# Mutating a nanobody against a DUF2917 protein

Our target is a DUF2917 domain-containing protein from Verrucomicrobiales.

Target sequence: MQTILPNSVLTRFFTKDRSRPQIRRTELSSRGLLTETFSKGGGITCVRGSLWITRNGQPEDILLRAGDRLTCGRRSGFVIEALEDAVVEVVC

Starting nanobody, numbered sequentially along the chain like the target: EVQLVESGGGLVQAGGSLGLSCSASGLDFSRSLMGWYRQAPGKQREFVARILRSGTPEYADTVKGRFTISRDNAKNTVYLQMNSLKPEDTAVYYCSSHERFGAEYWGQGTLVTVSS

Predicted starting complex, target first:
């Protein structure tokens, strides 16, 4: 049983809110796929490599290179295809 | 059978211009992501430019403002206009085609030599 540290530590445990943005980092091999949906919006960042992205229900393609970010609207879905080995960071 | 055939390479002085083209056959060109890569002697192949099905281009930082990629879907052809050429642009230039969720194809390459 672990002793709980002072109030400031406990406050962080009790005040942590699931509504805070969630950040997920995923490594993809070349031509690997990742599907993401955003009920409340979010973002897709290409950390390394290059990504070919399509939004569900839309005809247009999006290219992201390392350092590029795509802002994703509410109730949106995306298919992400790595054009080379890549690292994708998703904020929901 | 997919074929990508580059042309337009040659010798040019620094500061000059050169246009490359790539004719594609055996693929759904209008649905393909087309691009140009290059490989200098002793170096790994590097990205130069790519162009979405819609015609939206993307460039490597080292060529932005000097190179222009374009495509003609009716002719199944992608182009690379290279301006303000530098000796460090010397390389074999390869045409590429990427199918969405599918295969990647490469041409045989065309040599561009930029003399100082």
């Amino acid at each position: 049983m672990q002793t709980i540290l002072p109030n400031s530590v406990l406050t962080r445990f009790f005040t942590k809110d699931r509504s805070r943005p969630q950040i997920r980092r995923t490594e993809l091999s070349s031509r690997g796929l990742l599907t993401e949906t955003f009920s409340k919006g979010g973002g897709i960042t290409c950390v390394r490599g290059s990504l070919w992205i399509t939004r569900n229900g839309q005809p247009e393609d999006i290219l992201l290179r390392a350092g590029d970010r795509l802002t994703c609207g509410r109730r949106s879905g995306f298919v992400i295809e790595a054009l080379e080995d890549a690292v994708v960071e998703v904020v929901c | 059978e997919v074929q990508l055939v580059e042309s337009g390479g040659g010798l040019v002085q620094a500061g000059g211009s050169l246009g490359l083209s790539c004719s594609a056959s055996g693929l759904d060109f209008s649905r393909s992501l087309m691009g140009w890569y290059r490989q200098a002697p002793g170096k790994q192949r590097e990205f130069v430019a790519r162009i979405l099905r819609s015609g939206t281009p993307e460039y490597a930082d080292t060529v932005k403002g000097r190179f222009t990629i374009s495509r003609d879907n009716a002719k199944n052809t992608v182009y690379l206009q290279m301006n303000s050429l530098k000796p460090e642009d010397t390389a074999v230039y390869y045409c590429s085609s990427h199918e969405r969720f599918g295969a990647e194809y490469w041409g045989q390459g065309t040599l561009v030599t930029v003399s100082s």

Every structure here is computed, and every effect rests on a prediction model's score for the interface, not on measurement.

## Arginine 53 to tyrosine

We begin in the binder's CDR2, changing arginine 53 to tyrosine. Computed binding is about the same. Arg53 forms a salt bridge with the target's Asp61, whereas the tyrosine finds no lasting partner, so that bridge seems dispensable here. The starting design remains our baseline.

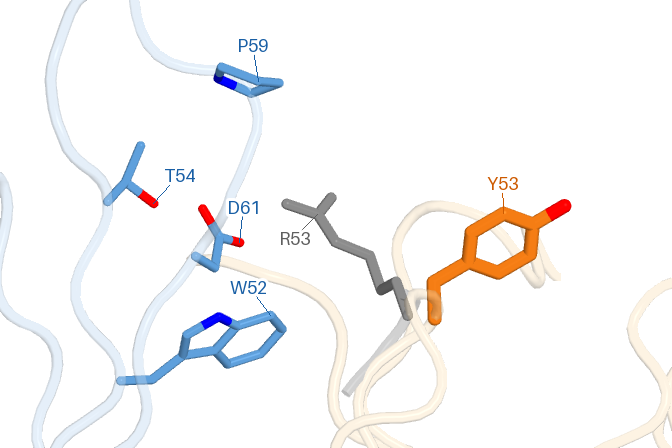
Arginine 53 to tyrosine near target Trp52, Pro59 and Asp61, with the old side chain gray, the new one orange and target residues blue. In every panel, a dashed line is a polar contact in that particular model; a bond that most other predictions lack is treated as absent in the text.

## Histidine 98 to methionine

Now we move to CDR3 and mutate histidine 98 to methionine. This candidate is superior by the score and becomes the baseline. The histidine hydrogen-bonds to target Arg31 and rests against Trp52; methionine only grazes those two and Leu83. The contacts don't explain the gain, though a flexible, nonpolar chain may suit these largely greasy surroundings.

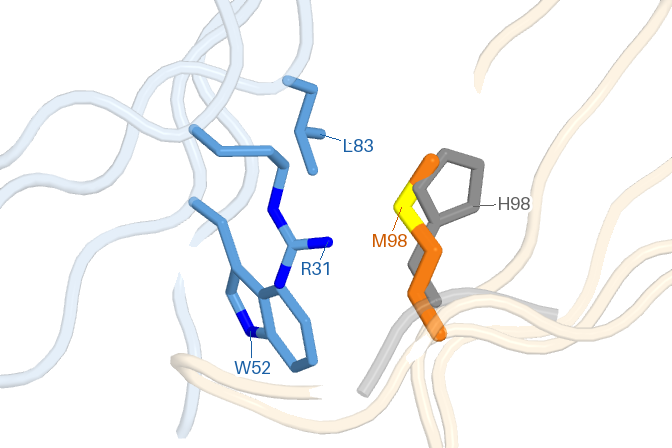
Histidine 98 to methionine, with target Arg31, Trp52 and Leu83.

## Leucine 33 to methionine, glutamate 104 to valine

Here we pair leucine 33 to methionine in CDR1 with glutamate 104 to valine in CDR3. The modelled interaction gets weaker. Either residue at 33 lies against target Trp52 and Leu83, and either at 104 just brushes target Arg31. With contacts so alike, we can blame neither mutation, and we keep neither.

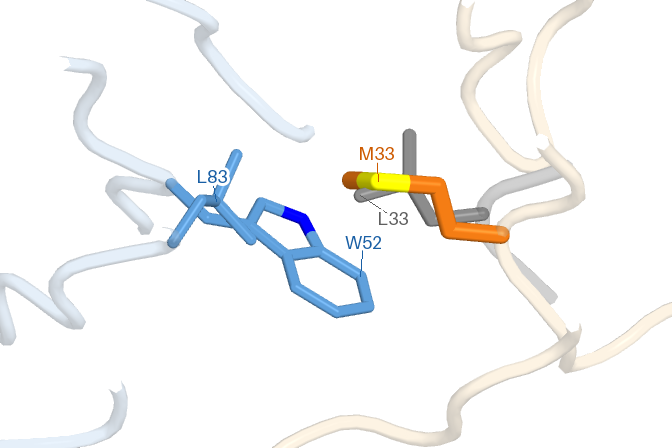
Leucine 33 to methionine, with target Trp52 and Leu83.

## Methionine 98 to histidine, alanine 103 to proline

Let's take methionine 98 to histidine together with alanine 103 to proline. The pair comes out behind in the prediction and is dropped. His98 presses against target Arg31 and Trp52 and hydrogen-bonds to Glu81. Proline, however, loses alanine's light touch on that arginine, and binder Glu99 loses its backbone hydrogen bond to it. Histidine has already trailed methionine, so proline's share is unclear.

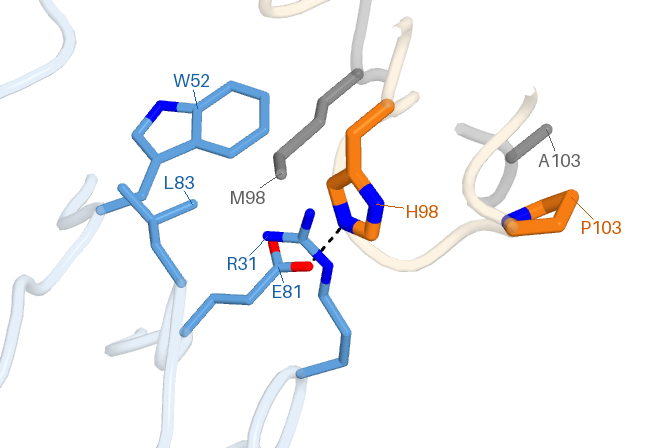
Methionine 98 to histidine and alanine 103 to proline, with target Arg31, Trp52, Glu81 and Leu83.

## Arginine 53 to glycine, arginine 100 to serine

Next come arginine 53 to glycine and arginine 100 to serine. Computed binding goes down sharply, and the baseline stands. The model can no longer place the binder reliably. In the baseline, Arg53 engages target Pro59 and Asp61, while Arg100 forms a salt bridge with Glu81 and hydrogen-bonds to Thr54 and the backbones of Trp52 and Val79. Losing that larger network is a plausible cause, but neither mutation is tested alone.

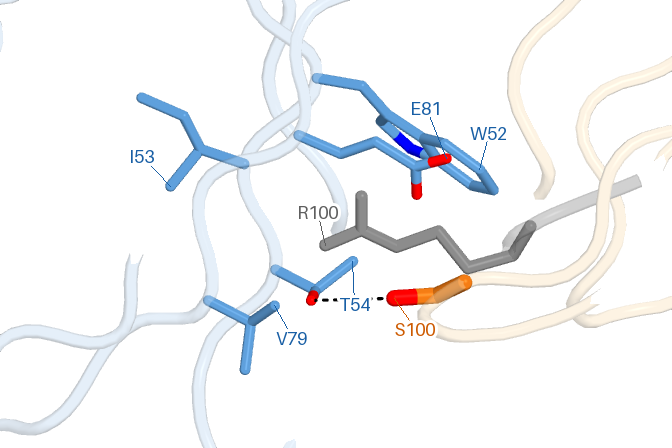
Arginine 100 to serine, with target Trp52, Thr54, Val79 and Glu81.

## Methionine 98 to tyrosine

What about methionine 98 to tyrosine? It is inferior by the score, so methionine stays. Where methionine makes glancing contact, tyrosine leans on target Arg31 and Leu83 and hydrogen-bonds to the Leu83 backbone. Added contacts bring no benefit here, perhaps because a rigid ring is harder to accommodate.

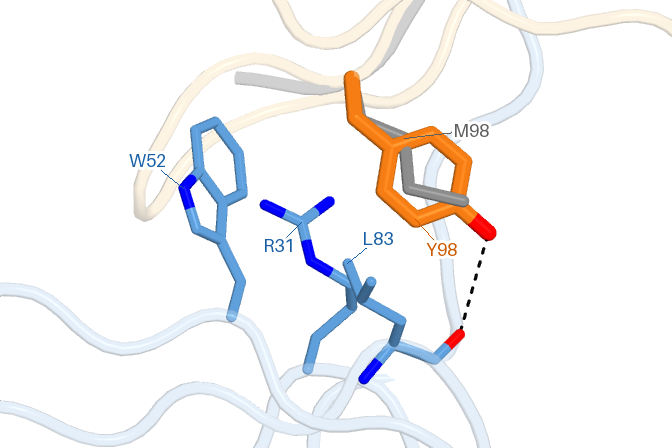
Methionine 98 to tyrosine, with the old binder laid onto the new pose beside target Arg31, Trp52 and Leu83.

## Leucine 52 to arginine

Back in CDR2, we change leucine 52 to arginine. This is expected to reduce affinity greatly, and we discard it. Leucine nestles among target Trp52, Asp61, Ile62 and Leu63; with arginine, no trustworthy binding arrangement emerges. A long, charged side chain probably fits this mostly hydrophobic patch poorly, despite the nearby aspartate.

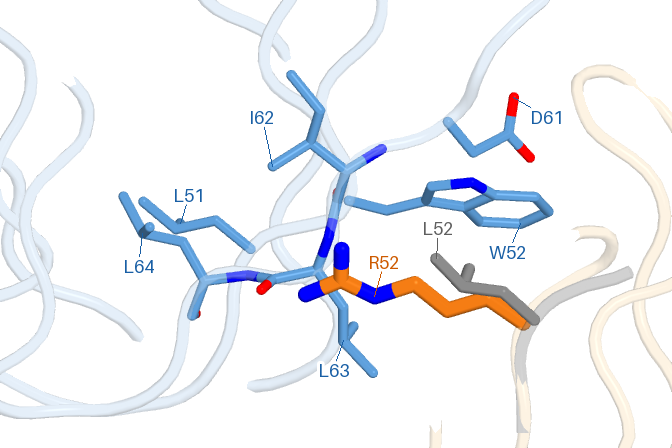
Leucine 52 to arginine, with the variant laid onto the earlier design's pose beside target Trp52, Asp61, Ile62 and Leu63.

## Leucine 52 to isoleucine

At the same position, we try leucine 52 to isoleucine. The modelled interaction gets stronger, giving us a new baseline. Of leucine's four partners, isoleucine keeps only target Ile62 and Leu63. But binder Pro57 gains a backbone hydrogen bond to target Arg65, and binder Met98 settles against target Trp52. Branching nearer the backbone may seat the binder differently while keeping the patch hydrophobic.

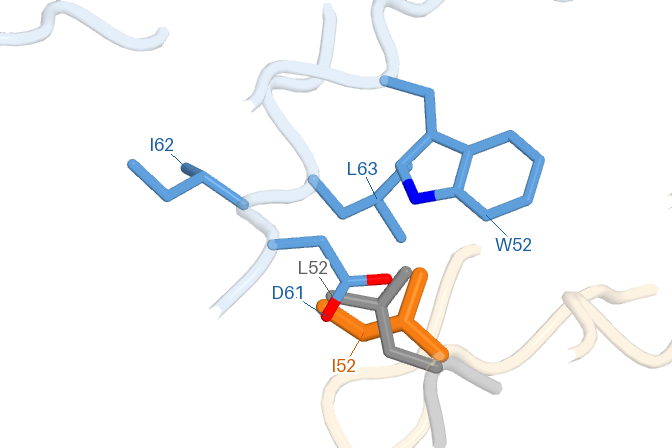
Leucine 52 to isoleucine, with target Trp52, Asp61, Ile62 and Leu63.

## Arginine 53 to tyrosine, glycine 102 to serine

We now combine arginine 53 to tyrosine with glycine 102 to serine in CDR3. The candidate comes out ahead in the prediction, and both mutations enter the baseline. By this point Arg53 hardly reaches target Asp61. Tyrosine lies against target Trp52, Glu60 and Asp61, hydrogen-bonds to the Pro59 backbone, and bonds to Asp61 through its own backbone. Binder Ser54 also gains hydrogen bonds to that aspartate, while position 102 keeps its backbone bond to target Arg31.

The visible gains cluster in CDR2. Yet tyrosine alone made no difference earlier, so the serine or the intervening mutations may matter too.

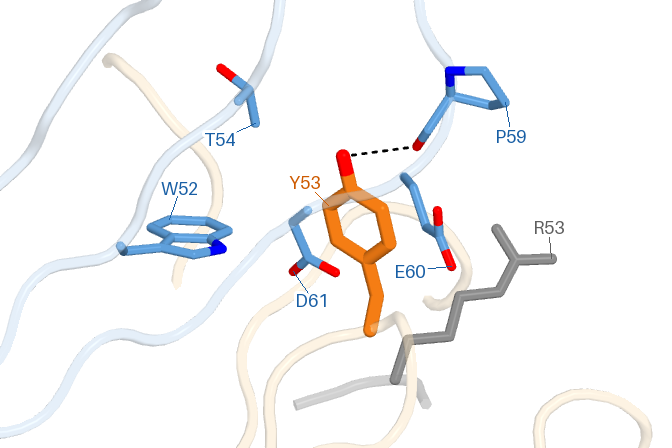
Arginine 53 to tyrosine, with target Trp52, Pro59, Glu60 and Asp61.

## Glutamate 104 to aspartate

Consider glutamate 104 to aspartate in CDR3. The score is essentially unchanged, and glutamate stays. The shorter acid turns a faint contact with target Arg31 into a salt bridge, but binder Arg100 stops packing against target Trp52. The two effects may cancel.

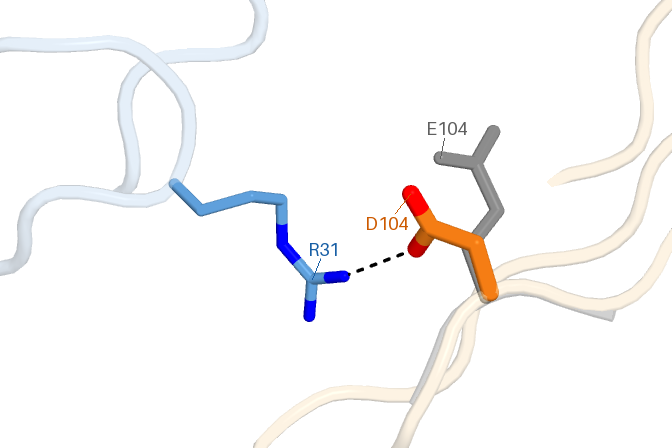
Glutamate 104 to aspartate, with target Arg31.

## Serine 102 to glutamate

Nearby, we mutate serine 102 to glutamate. The prediction puts it level with the baseline, which we retain. Both residues hydrogen-bond to target Arg31 through their backbone, which may be why the side chain matters little.

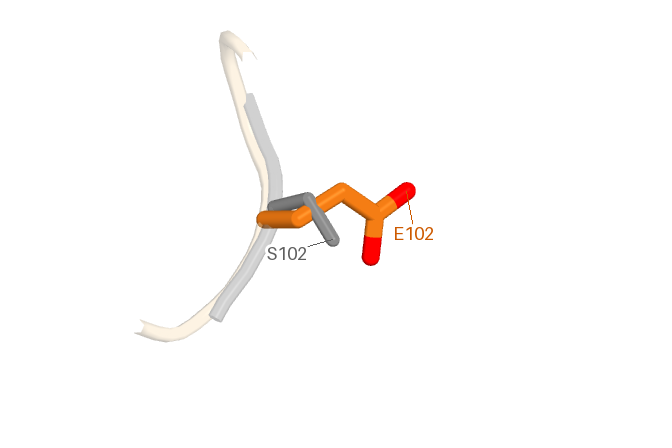
Serine 102 to glutamate, with no target residue close enough to draw.

## Methionine 98 to phenylalanine

Our next candidate changes methionine 98 to phenylalanine. Computed binding goes down, so we keep methionine. Both now pack against target Arg31, Trp52 and Leu83, leaving the contacts no guide. Since histidine and tyrosine also trailed, we can infer that flexibility serves this spot better than a ring.

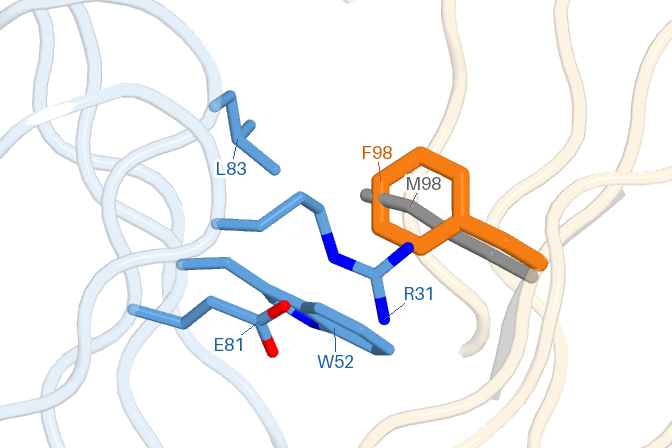
Methionine 98 to phenylalanine, with target Arg31, Trp52, Glu81 and Leu83.

## Serine 54 to glycine

In CDR2, we take serine 54 to glycine. The candidate is far inferior by the score and is set aside. Serine holds target Asp61 through side-chain and backbone hydrogen bonds; glycine keeps no stable contact. Binder Tyr53 also lets go of target Trp52 and Pro59. Removing the hydroxyl and loosening the backbone probably unsettles the loop.

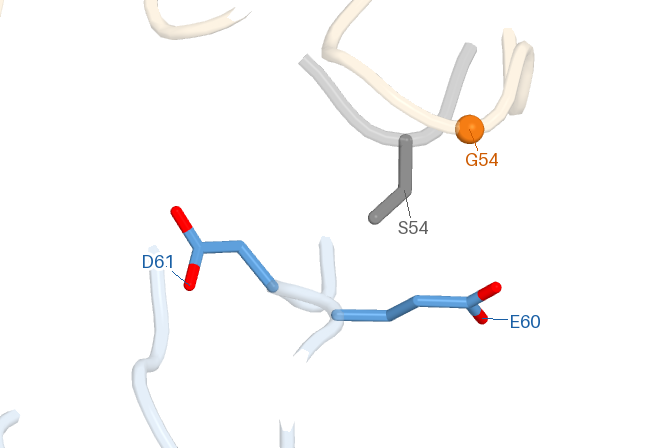
Serine 54 to glycine, with target Glu60 and Asp61.

## Arginine 31 to methionine

Turning to the binder's CDR1, we change arginine 31 to methionine. The modelled interaction gets much weaker, and arginine stays. It hydrogen-bonds to the backbone of target Pro59, a bond methionine's side chain cannot donate; methionine merely skims target Trp52. Binder Tyr53 loses contacts with target Trp52, Pro59 and Asp61, suggesting that the arginine helps hold it in place.

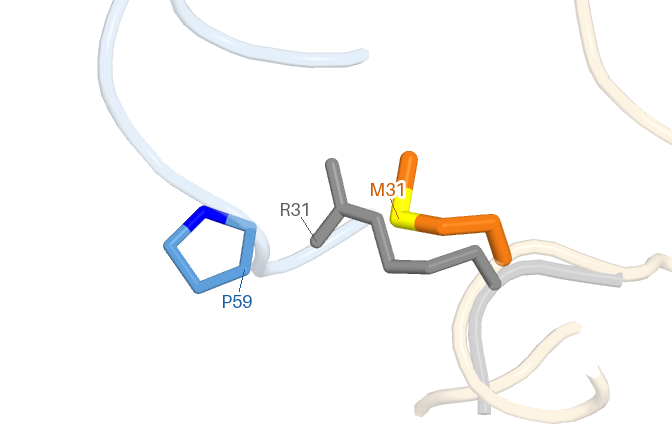
Binder arginine 31 to methionine, with target Pro59.

## Threonine 56 to proline

Now take threonine 56 to proline in CDR2. This is expected to reduce affinity substantially, so the baseline holds. Threonine rests on target Leu63, which proline scarcely reaches. Binder Arg31 and Tyr53 lose hydrogen bonds to target Pro59 and Asp61, respectively. Proline's constrained backbone may distort the loop, and added CDR3 contacts don't compensate.

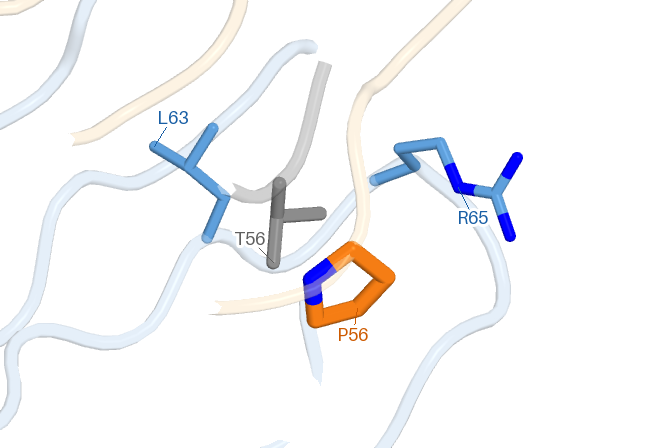
Threonine 56 to proline, with target Leu63 and Arg65.

## Glutamate 58 to aspartate

Farther along CDR2, we mutate glutamate 58 to aspartate. Computed binding holds steady, and we keep glutamate. Both acids hydrogen-bond to target Ser50 and lie against Arg65. Aspartate also touches target Leu63 and avoids the like charge of Glu84, without evident benefit.

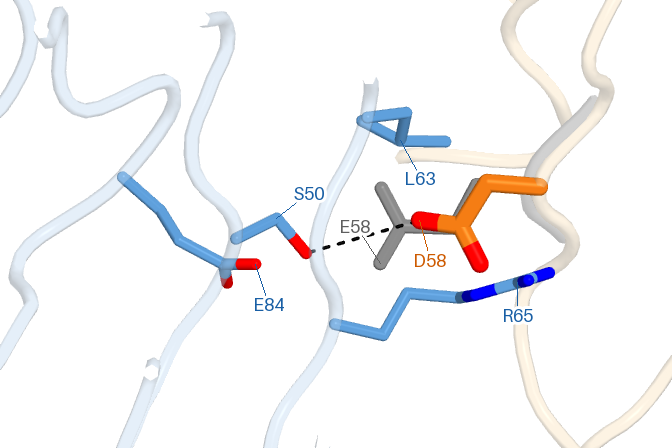
Glutamate 58 to aspartate, with target Ser50, Leu63, Arg65 and Glu84.

## What this target wants

The best design carries Ile52, Tyr53, Met98 and Ser102. It comes out far ahead of the start in the prediction, with a confidently modelled interface.

Final sequence: EVQLVESGGGLVQAGGSLGLSCSASGLDFSRSLMGWYRQAPGKQREFVARIIYSGTPEYADTVKGRFTISRDNAKNTVYLQMNSLKPEDTAVYYCSSMERFSAEYWGQGTLVTVSS

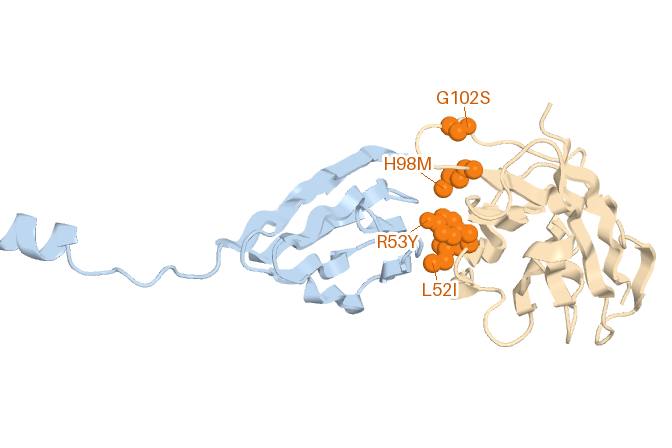
The final complex, target pale blue and binder pale orange, with side chains that differ from the start as orange spheres.

The predictions favor hydrophobic cover for target Trp52, Ile62, Leu63 and Leu83, supplied by binder Leu33, a branched isoleucine at 52 and a flexible methionine at 98. At the target's Pro59 to Asp61 loop, they favor hydrogen-bond donors: binder Arg31, Tyr53 and Ser54, with Thr56 resting on target Leu63 nearby. Binder Arg100 pairs with target Glu81 and looks worth keeping, though it is never mutated alone. Binder position 102 takes serine or glutamate, and 58 and 104 take either acid.

In the binder, the predictions argue against arginine at 52, rings at 98, glycine at 54, proline at 56 and methionine at 31. An extra hydrogen bond or salt bridge does not by itself promise stronger computed binding.